Engineer: What surface does the binder cover on our target, a bacterial sulfotransferase domain-containing protein?

Analyst: A mostly helical patch with neighbouring loops, mixing aromatic and charged side chains. Every structure and binding effect here is a computer prediction, not a measurement.

Engineer: The target sequence is MSFKDIISIHGVPRSGTTWLGQIIDSSPNVRYKYQPLFSYAFKNRICLDSTKNEILEFYSTLYNYSDDFLDQIKQKESGTYPIFTKKNDYPSFLVTKMVRYHYLIPHLIKVLENIKFIFIVRNPCGSLNSWKNAPREFNKDLWDFHEQWEFGQCRNNFRPEEYFGYHKWKEATKLFLEMEQSHAKNVLLIRYEDLVRNPLSITQDLYKFCGFELTNQTKEFIRKSTSIKQDDVYSVFKGKKNVNDWRGDLDEHIVSYVYEDLKNTDFERFL

The starting nanobody is EVQLVESGGGLVQAGGSLRLSCVASGITSSRYAMAWYRQPPGNERDWVATIGLSSTAYADSVKGRFTVSRDNAKNTLYLQMNSLEPEDTATYYCWDSLNNIWGQGTLVTVSS

The two are predicted to dock like this:
Amino acid sequence: MSFKDIISIHGVPRSGTTWLGQIIDSSPNVRYKYQPLFSYAFKNRICLDSTKNEILEFYSTLYNYSDDFLDQIKQKESGTYPIFTKKNDYPSFLVTKMVRYHYLIPHLIKVLENIKFIFIVRNPCGSLNSWKNAPREFNKDLWDFHEQWEFGQCRNNFRPEEYFGYHKWKEATKLFLEMEQSHAKNVLLIRYEDLVRNPLSITQDLYKFCGFELTNQTKEFIRKSTSIKQDDVYSVFKGKKNVNDWRGDLDEHIVSYVYEDLKNTDFERFL
Amino acid sequence: EVQLVESGGGLVQAGGSLRLSCVASGITSSRYAMAWYRQPPGNERDWVATIGLSSTAYADSVKGRFTVSRDNAKNTLYLQMNSLEPEDTATYYCWDSLNNIWGQGTLVTVSS
Repeated sequence: MSFKDIISIHGVPRSGTTWLGQIIDSSPNVRYKYQPLFSYAFKNRICLDSTKNEILEFYSTLYNYSDDFLDQIKQKESGTYPIFTKKNDYPSFLVTKMVRYHYLIPHLIKVLENIKFIFIVRNPCGSLNSWKNAPREFNKDLWDFHEQWEFGQCRNNFRPEEYFGYHKWKEATKLFLEMEQSHAKNVLLIRYEDLVRNPLSITQDLYKFCGFELTNQTKEFIRKSTSIKQDDVYSVFKGKKNVNDWRGDLDEHIVSYVYEDLKNTDFERFL
Repeated sequence: EVQLVESGGGLVQAGGSLRLSCVASGITSSRYAMAWYRQPPGNERDWVATIGLSSTAYADSVKGRFTVSRDNAKNTLYLQMNSLEPEDTATYYCWDSLNNIWGQGTLVTVSS
């Protein structure tokens, strides 16, 4: 393989994974691929039964493959995502961003041993409210958020690899906490709210964990993404972010239910 | 290790009823969803019903006829199936979200 290391970024939808992904992609030594197992080219390419050789072949093929979805070409052309021109000719790191397929993480660590994971977790009320307000991911014309918030059944289409809704947030977060405890050398878990409050400091920690050098390209992207505001819920250029923007917008019954359900659990650290 | 064991399947006449059980041998939690899926002969696995902390949800094809419930003290998930139709013939699987595991399935055959 022409690269040395694999890093996979995981979080449920609407947890800041796209912004984190662009922070990581700003490294000159990173080749970044967007949601490969959901892409047309690699849909379901690996599963729990996949052998080490099949998994290595998948990553080798992915490193050398480009298309509009994997490389986010339309978003870059529209300016909702940045274009990073300072890149090594043969980046040593293959990085994937995943909001799906989190259940594969234990198998991937077992098989590859040197793979690293970055987990990002957002207050579930924040993720739920962001999903409610994301028109490509929540169809307000056909779906009722009061019916969908817990299971996400219309968006997930009952597929185990999909992670919308409160119960899928708990499923994913439980797995992330277990992997953090059992595989600390392979895992860095961050809170979305900490990344918002201290983006440069958290990025320095992420870069140290990954083995990346922090460059001006990364510093400039952090500055732009936190100072330039685009009126598009899918842009990474959000200006000054408010981690509490869901308060007063998400139904108070849902907030009360979530806070009571997570009280006195390991999840309470994310509230 | 957690295992899920389904039971209660069998042969039943159209219009009849069955109750399926799924017993978990290990740690589960009522804070996490559990679900029933089914796989008709020669077809893909389809979702049937889910029970979570505060609510239940059903596939359109079974609403009003099937009821999912759980007994946390017995670590058991149930599916009460009424007004069975030949189209309900399938292997029924239990799924647990905490452990992300499936049972081995129990066959339901609905005769005309």

Numbering is sequential along each chain, with no antibody scheme, so any residue we mention above 112 is the target's. Each mutant is compared with the parent sequence, the best so far. How do tyrosine in place of Ser55 and glutamate in place of Leu98 look for binding?

Analyst: Poor; predicted binding deteriorates. In the parent, Ser55 of CDR2 hydrogen-bonds to the target's Glu150, and Leu98 of CDR3 rests against Lys174. The mutant has no reliable placement, so its contacts are unknown.

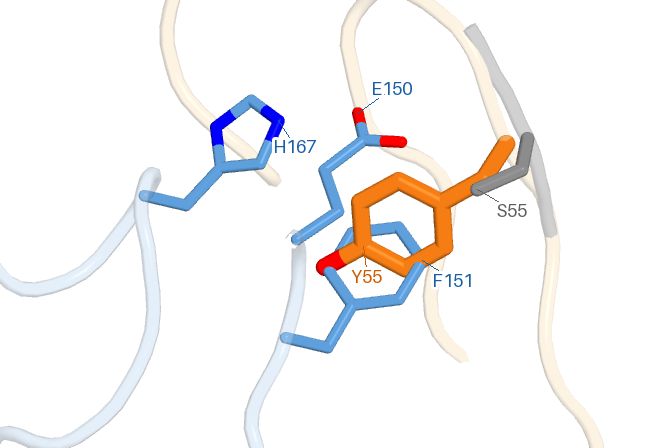
Tyrosine in place of Ser55, overlaid on the parent's pose near Glu150 and Phe151, with the old side chain gray, the new orange and target residues blue. Each close-up shows one of several predicted models, with close polar atoms joined by dashes; only those that persist from model to model count as bonds in the text.

Engineer: Explain briefly how phenylalanine in place of Arg31 and glycine in place of Ser54 change binding.

Analyst: They erode predicted binding, leaving the pose uncertain. Arg31 in CDR1 forms a salt bridge with the target's Asp261, and the Ser54 side chain hydrogen-bonds to Glu150. Neither new residue can supply those bonds, which may explain it.

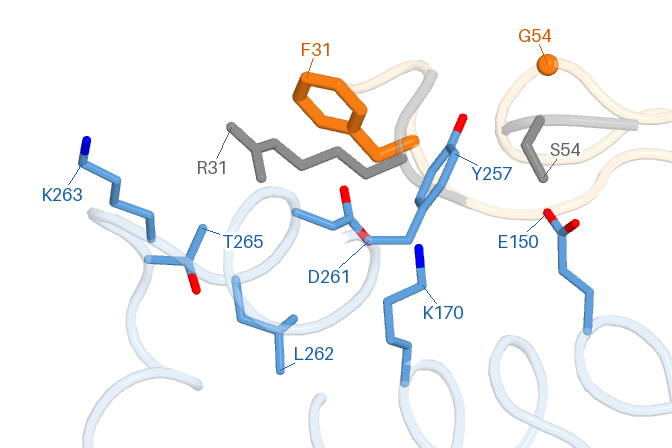
Phenylalanine in place of Arg31 and glycine in place of Ser54, overlaid near Asp261 and Glu150.

Engineer: Would tyrosine in place of Arg31 and phenylalanine in place of Leu98 strengthen, weaken or preserve binding?

Analyst: Weaken it, by this estimate, with no dependable pose. Losing the positive charge beside the target's Asp261 is again a plausible cause, though the two replacements can't be separated.

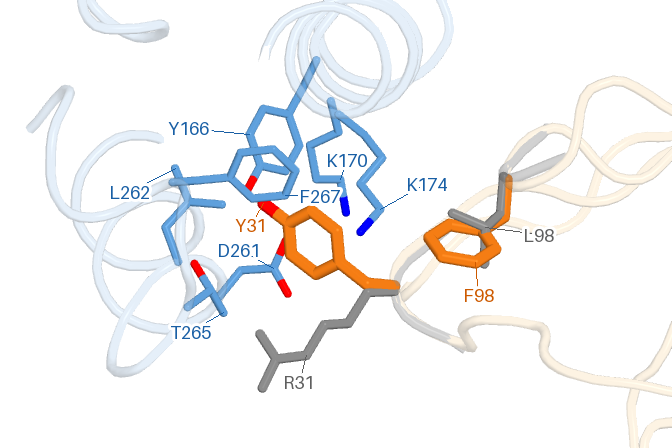
Tyrosine in place of Arg31 and phenylalanine in place of Leu98, overlaid near Asp261 and Lys174.

Engineer: How do methionine in place of Ser55 and tyrosine in place of Trp95 look?

Analyst: Promising: predicted binding improves, and this becomes the parent sequence. Met55 lies against the target's Trp149, Glu150 and Phe151, bonding to Glu150 through a backbone hydrogen bond. A flexible, nonpolar chain may suit those rings. Tyr95 in CDR3 only grazes Glu171, much as tryptophan does. Elsewhere, Asn99 gains a hydrogen bond to Lys174, while Arg31 loses its salt bridge.

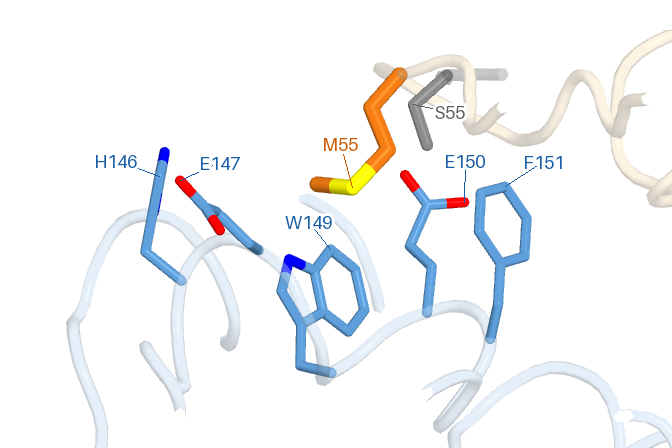
Methionine in place of Ser55, beside Trp149, Glu150 and Phe151.

Engineer: What do leucine in place of Ile51 and threonine in place of Gly52 do?

Analyst: They sharply erode predicted binding, and no clear pose emerges. Both original CDR2 residues brush the target's Phe151, and Gly52 also skims Glu150 and His167. There may be little room for a side chain at 52.

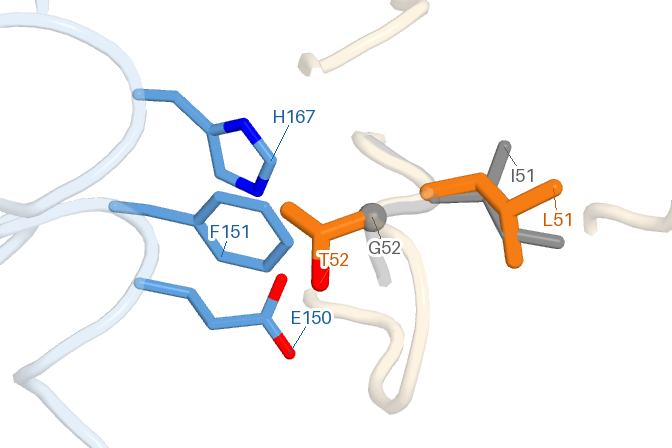
Leucine in place of Ile51 and threonine in place of Gly52, overlaid near Glu150, Phe151 and His167.

Engineer: Your best estimate for leucine in place of Ala33 and histidine in place of Thr56?

Analyst: Much weaker binding, by this estimate, without a trustworthy pose. Ala33 in CDR1 sits against the target's His167, where a branched chain may fit badly. Thr56 in CDR2 has only slight contact with Phe151.

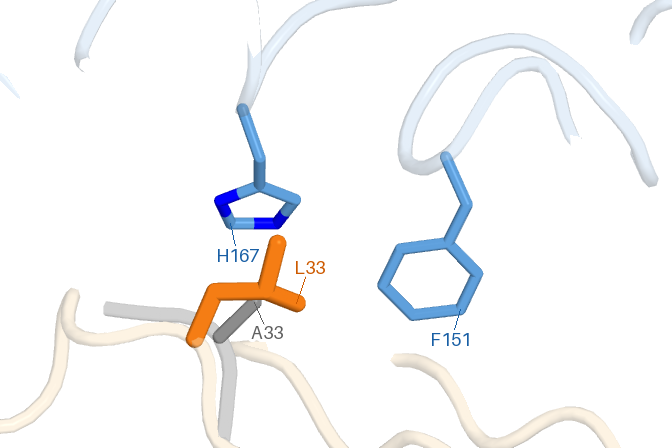
Leucine in place of Ala33, overlaid near Phe151 and His167.

Engineer: How about glycine in place of Ser97 and leucine in place of Asn99?

Analyst: Very poor; predicted binding falls steeply and the placement is doubtful. Ser97 just reaches the target's Glu171. Leucine can't reproduce Asn99's side-chain hydrogen bonding at Lys174, and glycine might loosen CDR3.

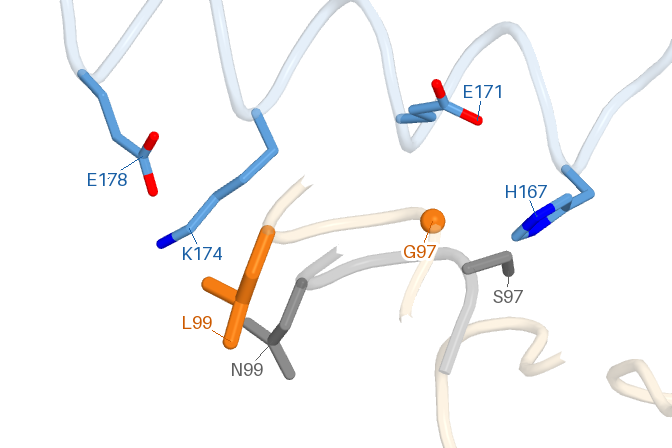
Glycine in place of Ser97 and leucine in place of Asn99, near Glu171 and Lys174.

Engineer: How do methionine in place of Thr50 and valine in place of Ser54 change binding?

Analyst: They boost predicted binding, and both carry forward. Met50 in CDR2 keeps threonine's contact with the target's Phe151. Val54 gives up serine's side-chain bond to Glu150, so that bond seems dispensable, but retains the backbone bond and the contact with Tyr257. Leu53 gains packing against Glu150, Tyr166 and His167, while Met55 leaves Trp149. Better nonpolar fit may be the reason.

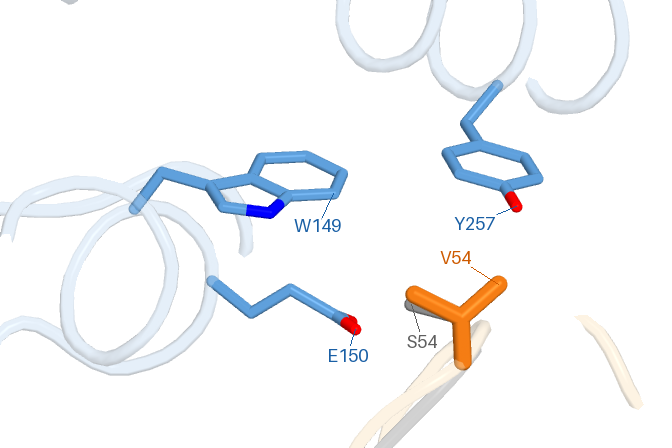
Valine in place of Ser54, beside Trp149, Glu150 and Tyr257.

Engineer: Do threonine in place of Ala33 and glycine in place of Val54 strengthen, weaken or preserve binding?

Analyst: They greatly weaken it, by this estimate, and the pose is unresolved. Threonine adds a branch beside the target's His167, while glycine removes the side chain meeting Tyr257. Either could be responsible.

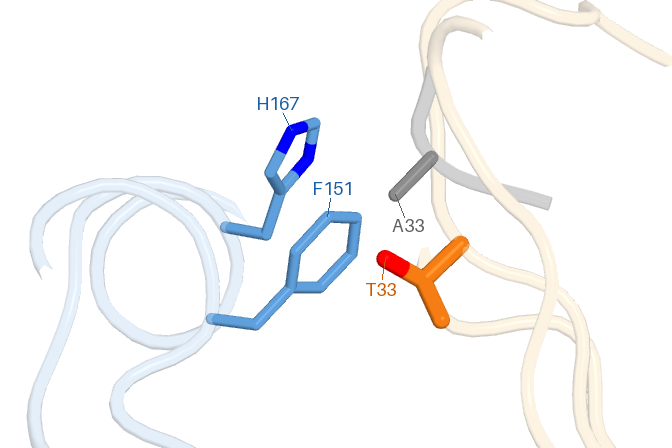
Threonine in place of Ala33, near Phe151 and His167.

Engineer: How do lysine in place of Ala33 and serine in place of Asn99 look?

Analyst: Very poor; predicted binding deteriorates badly, with no credible placement. Lysine would bring a charge to alanine's spot against the target's His167, and the shorter serine may not reach Lys174 as asparagine does.

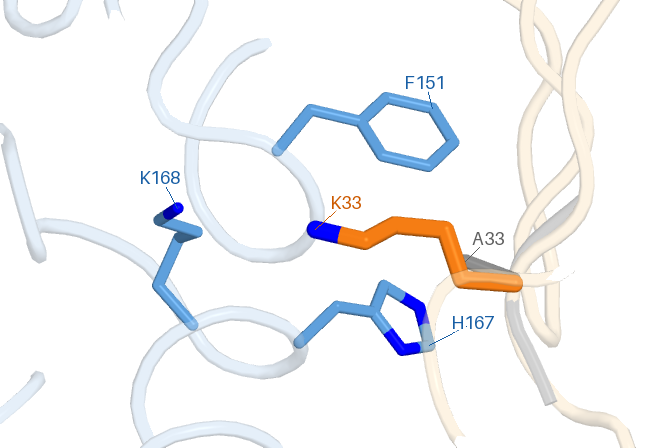
Lysine in place of Ala33, overlaid near Phe151, His167 and Lys168.

Engineer: What changes with isoleucine in place of Ala33 and glutamine in place of Leu53?

Analyst: Predicted binding erodes severely, and the mutant can't be placed reliably. Leu53 nestles among the target's Glu150, Tyr166, His167, Tyr257 and Asp261. Polar glutamine may suit that partly aromatic niche poorly, and isoleucine again puts a branch at 33.

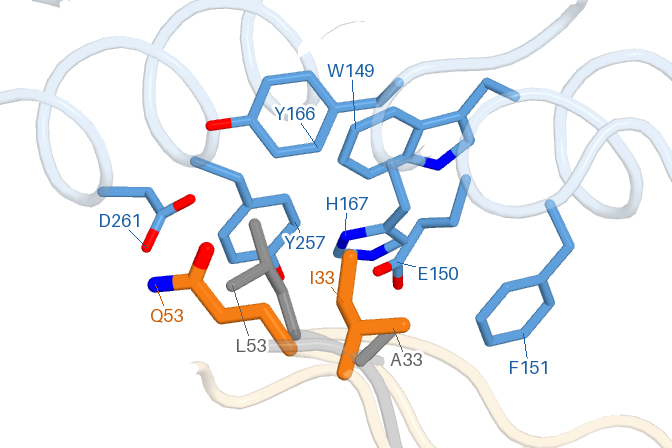
Glutamine in place of Leu53 and isoleucine in place of Ala33, overlaid near Tyr166, His167 and Tyr257.

Engineer: And your estimate for serine in place of Gly52 and phenylalanine in place of Leu53?

Analyst: Far weaker predicted binding, with an uncertain pose. Both add bulk where CDR2 approaches the target's Glu150 and His167, so crowding is a reasonable guess.

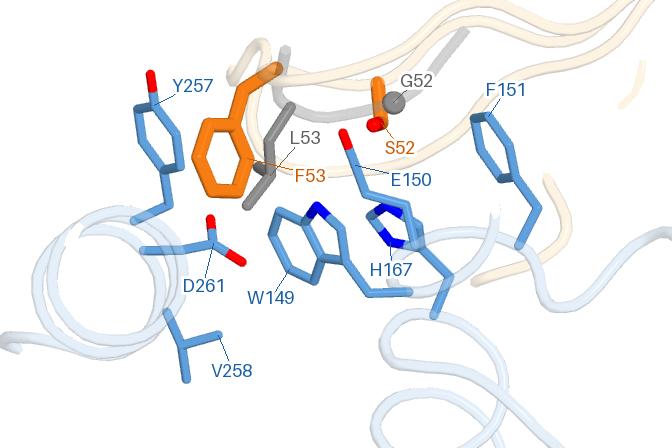
Phenylalanine in place of Leu53 and serine in place of Gly52, overlaid near Glu150, His167 and Tyr257.

Engineer: How do phenylalanine in place of Leu98 and proline in place of Asn100 look?

Analyst: Very promising: predicted binding improves greatly, giving a new parent sequence. Leu98 touches the target's Lys170 and Lys174; Phe98 stays against Lys174 and adds a backbone hydrogen bond to it. Pro100 settles against Glu171, whereas asparagine has no lasting contact, and may stiffen CDR3. Arg31 regains its salt bridge and Tyr32 meets both lysines, though Leu53 loses some packing. Phe98 also appears in the losing mutant with Tyr31, so its effect may depend on its partner.

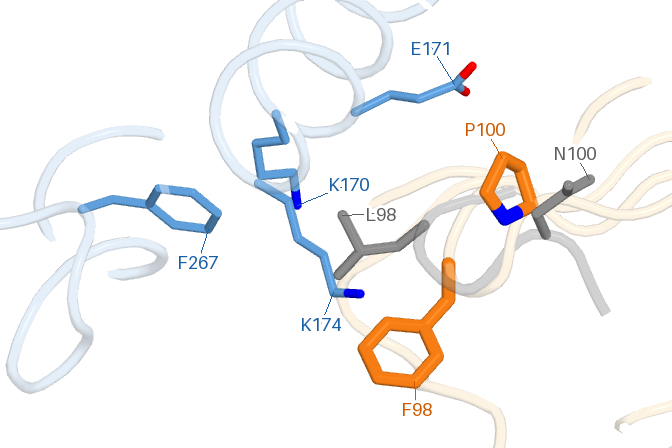
Phenylalanine in place of Leu98 and proline in place of Asn100, beside Lys170, Glu171 and Lys174.

Engineer: Explain what methionine in place of Ile51 and glutamate in place of Leu53 do.

Analyst: They heavily erode predicted binding. Met51 grazes the target's Phe151 just as isoleucine does. Glu53 loses leucine's packing and backbone bonds and puts a negative charge near Asp261, so repulsion is the likely problem. Val54 also loses its backbone bond to Glu150.

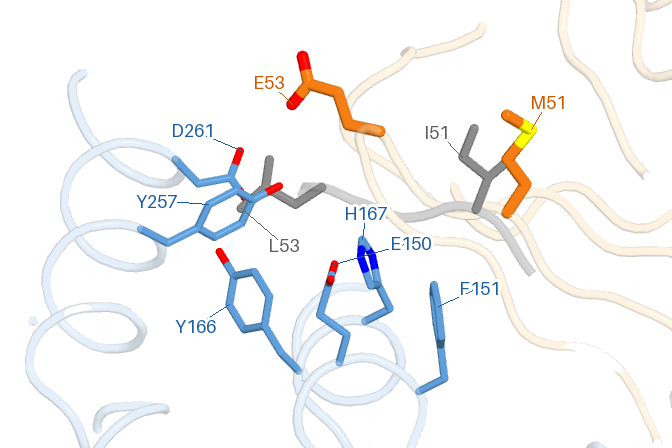
Glutamate in place of Leu53 and methionine in place of Ile51, near Phe151, Tyr257 and Asp261.

Engineer: Would threonine in place of Gly52 and arginine in place of Tyr95 strengthen, weaken or preserve binding?

Analyst: Weaken it greatly, by this estimate, with no firm pose. In this parent, Tyr95 hydrogen-bonds to the target's Glu171. Arginine could in principle pair with that acid, but it comes with another side chain at the possibly cramped position 52.

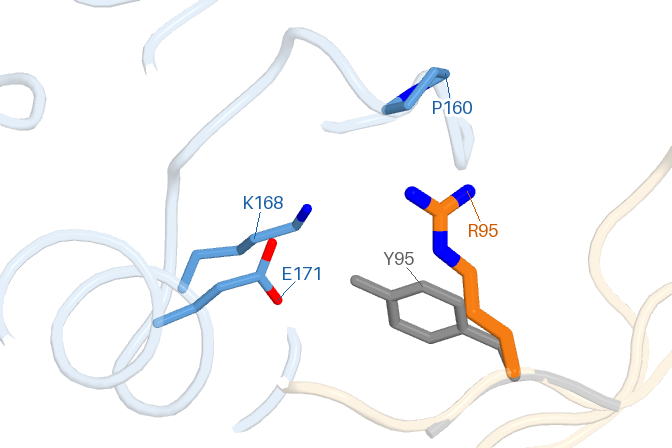
Arginine in place of Tyr95, overlaid near Lys168 and Glu171.

Engineer: How do methionine in place of Ala33 and isoleucine in place of Leu53 look?

Analyst: Poor; predicted binding deteriorates. Met33 keeps the contacts alanine has in this parent, with the target's Phe151 and His167, so a longer, flexible chain can apparently fit. Ile53 still touches His167 and Asp261, but loses Tyr257 and the backbone bond to His167, suggesting that shape matters as well as hydrophobicity.

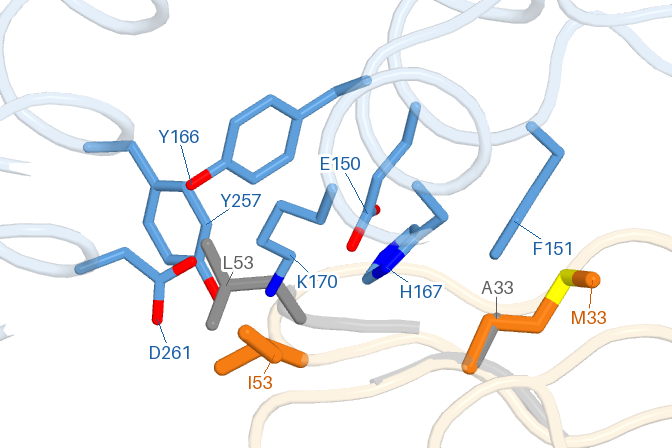
Isoleucine in place of Leu53 and methionine in place of Ala33, near Phe151, His167 and Tyr257.

Engineer: How do leucine in place of Val54 and histidine in place of Tyr95 change binding?

Analyst: They erode predicted binding substantially. Leu54 still meets the target's Tyr257 but loses the backbone bond to Glu150. His95 makes no lasting contact, perhaps being too short to reach Glu171.

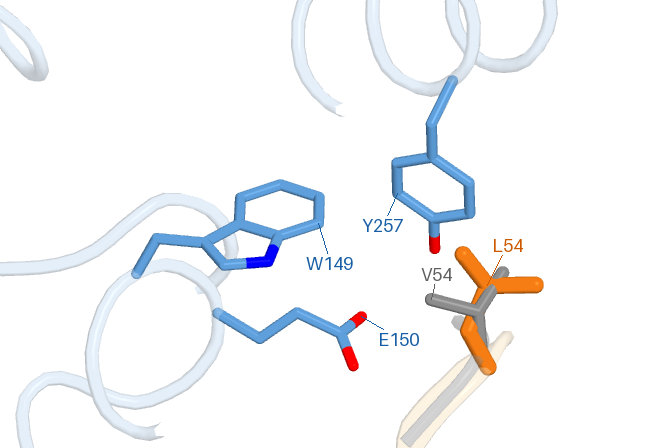
Leucine in place of Val54, beside Trp149, Glu150 and Tyr257.

Engineer: Which design is best overall?

Analyst: The one carrying Met50, Val54, Met55, Tyr95, Phe98 and Pro100. It has a confidently modelled interface and is predicted to bind far better than the start. Its sequence is EVQLVESGGGLVQAGGSLRLSCVASGITSSRYAMAWYRQPPGNERDWVAMIGLVMTAYADSVKGRFTVSRDNAKNTLYLQMNSLEPEDTATYYCYDSFNPIWGQGTLVTVSS

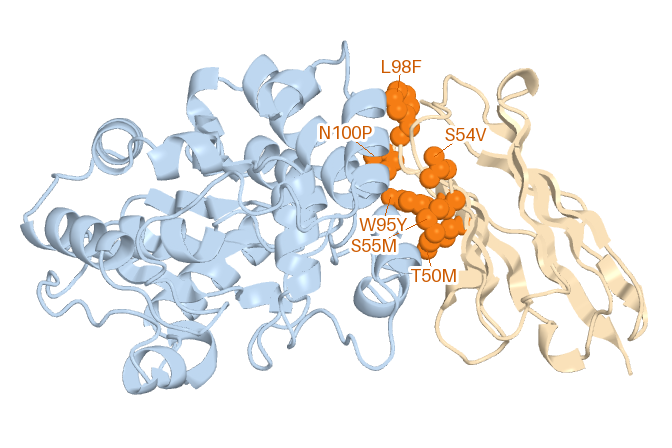
The final complex, with the target pale blue, the binder pale orange and side chains that differ from the start as orange spheres.

Engineer: So what does this target want from a binder?

Analyst: The predictions favor a nonpolar CDR2 over the target's Trp149, Phe151 and Tyr257: methionines at 50 and 55, leucine at 53 and compact valine at 54, with backbone hydrogen bonds to Glu150 and His167. In CDR1, they favor Arg31 facing Asp261, Tyr32 against Lys170 and Lys174, and small Ala33. In CDR3, Tyr95 and Pro100 engage Glu171, and Phe98 covers Lys174. The framework adds Trp47 against Phe158 and a salt bridge from Glu44 to Arg159.

They disfavor side chains at 52, anything larger than alanine at 33, aromatics at 31, replacing Asn99, and departures from leucine at 53, especially an acid beside Asp261. Since every replacement comes paired with another, these single-position preferences remain inferences.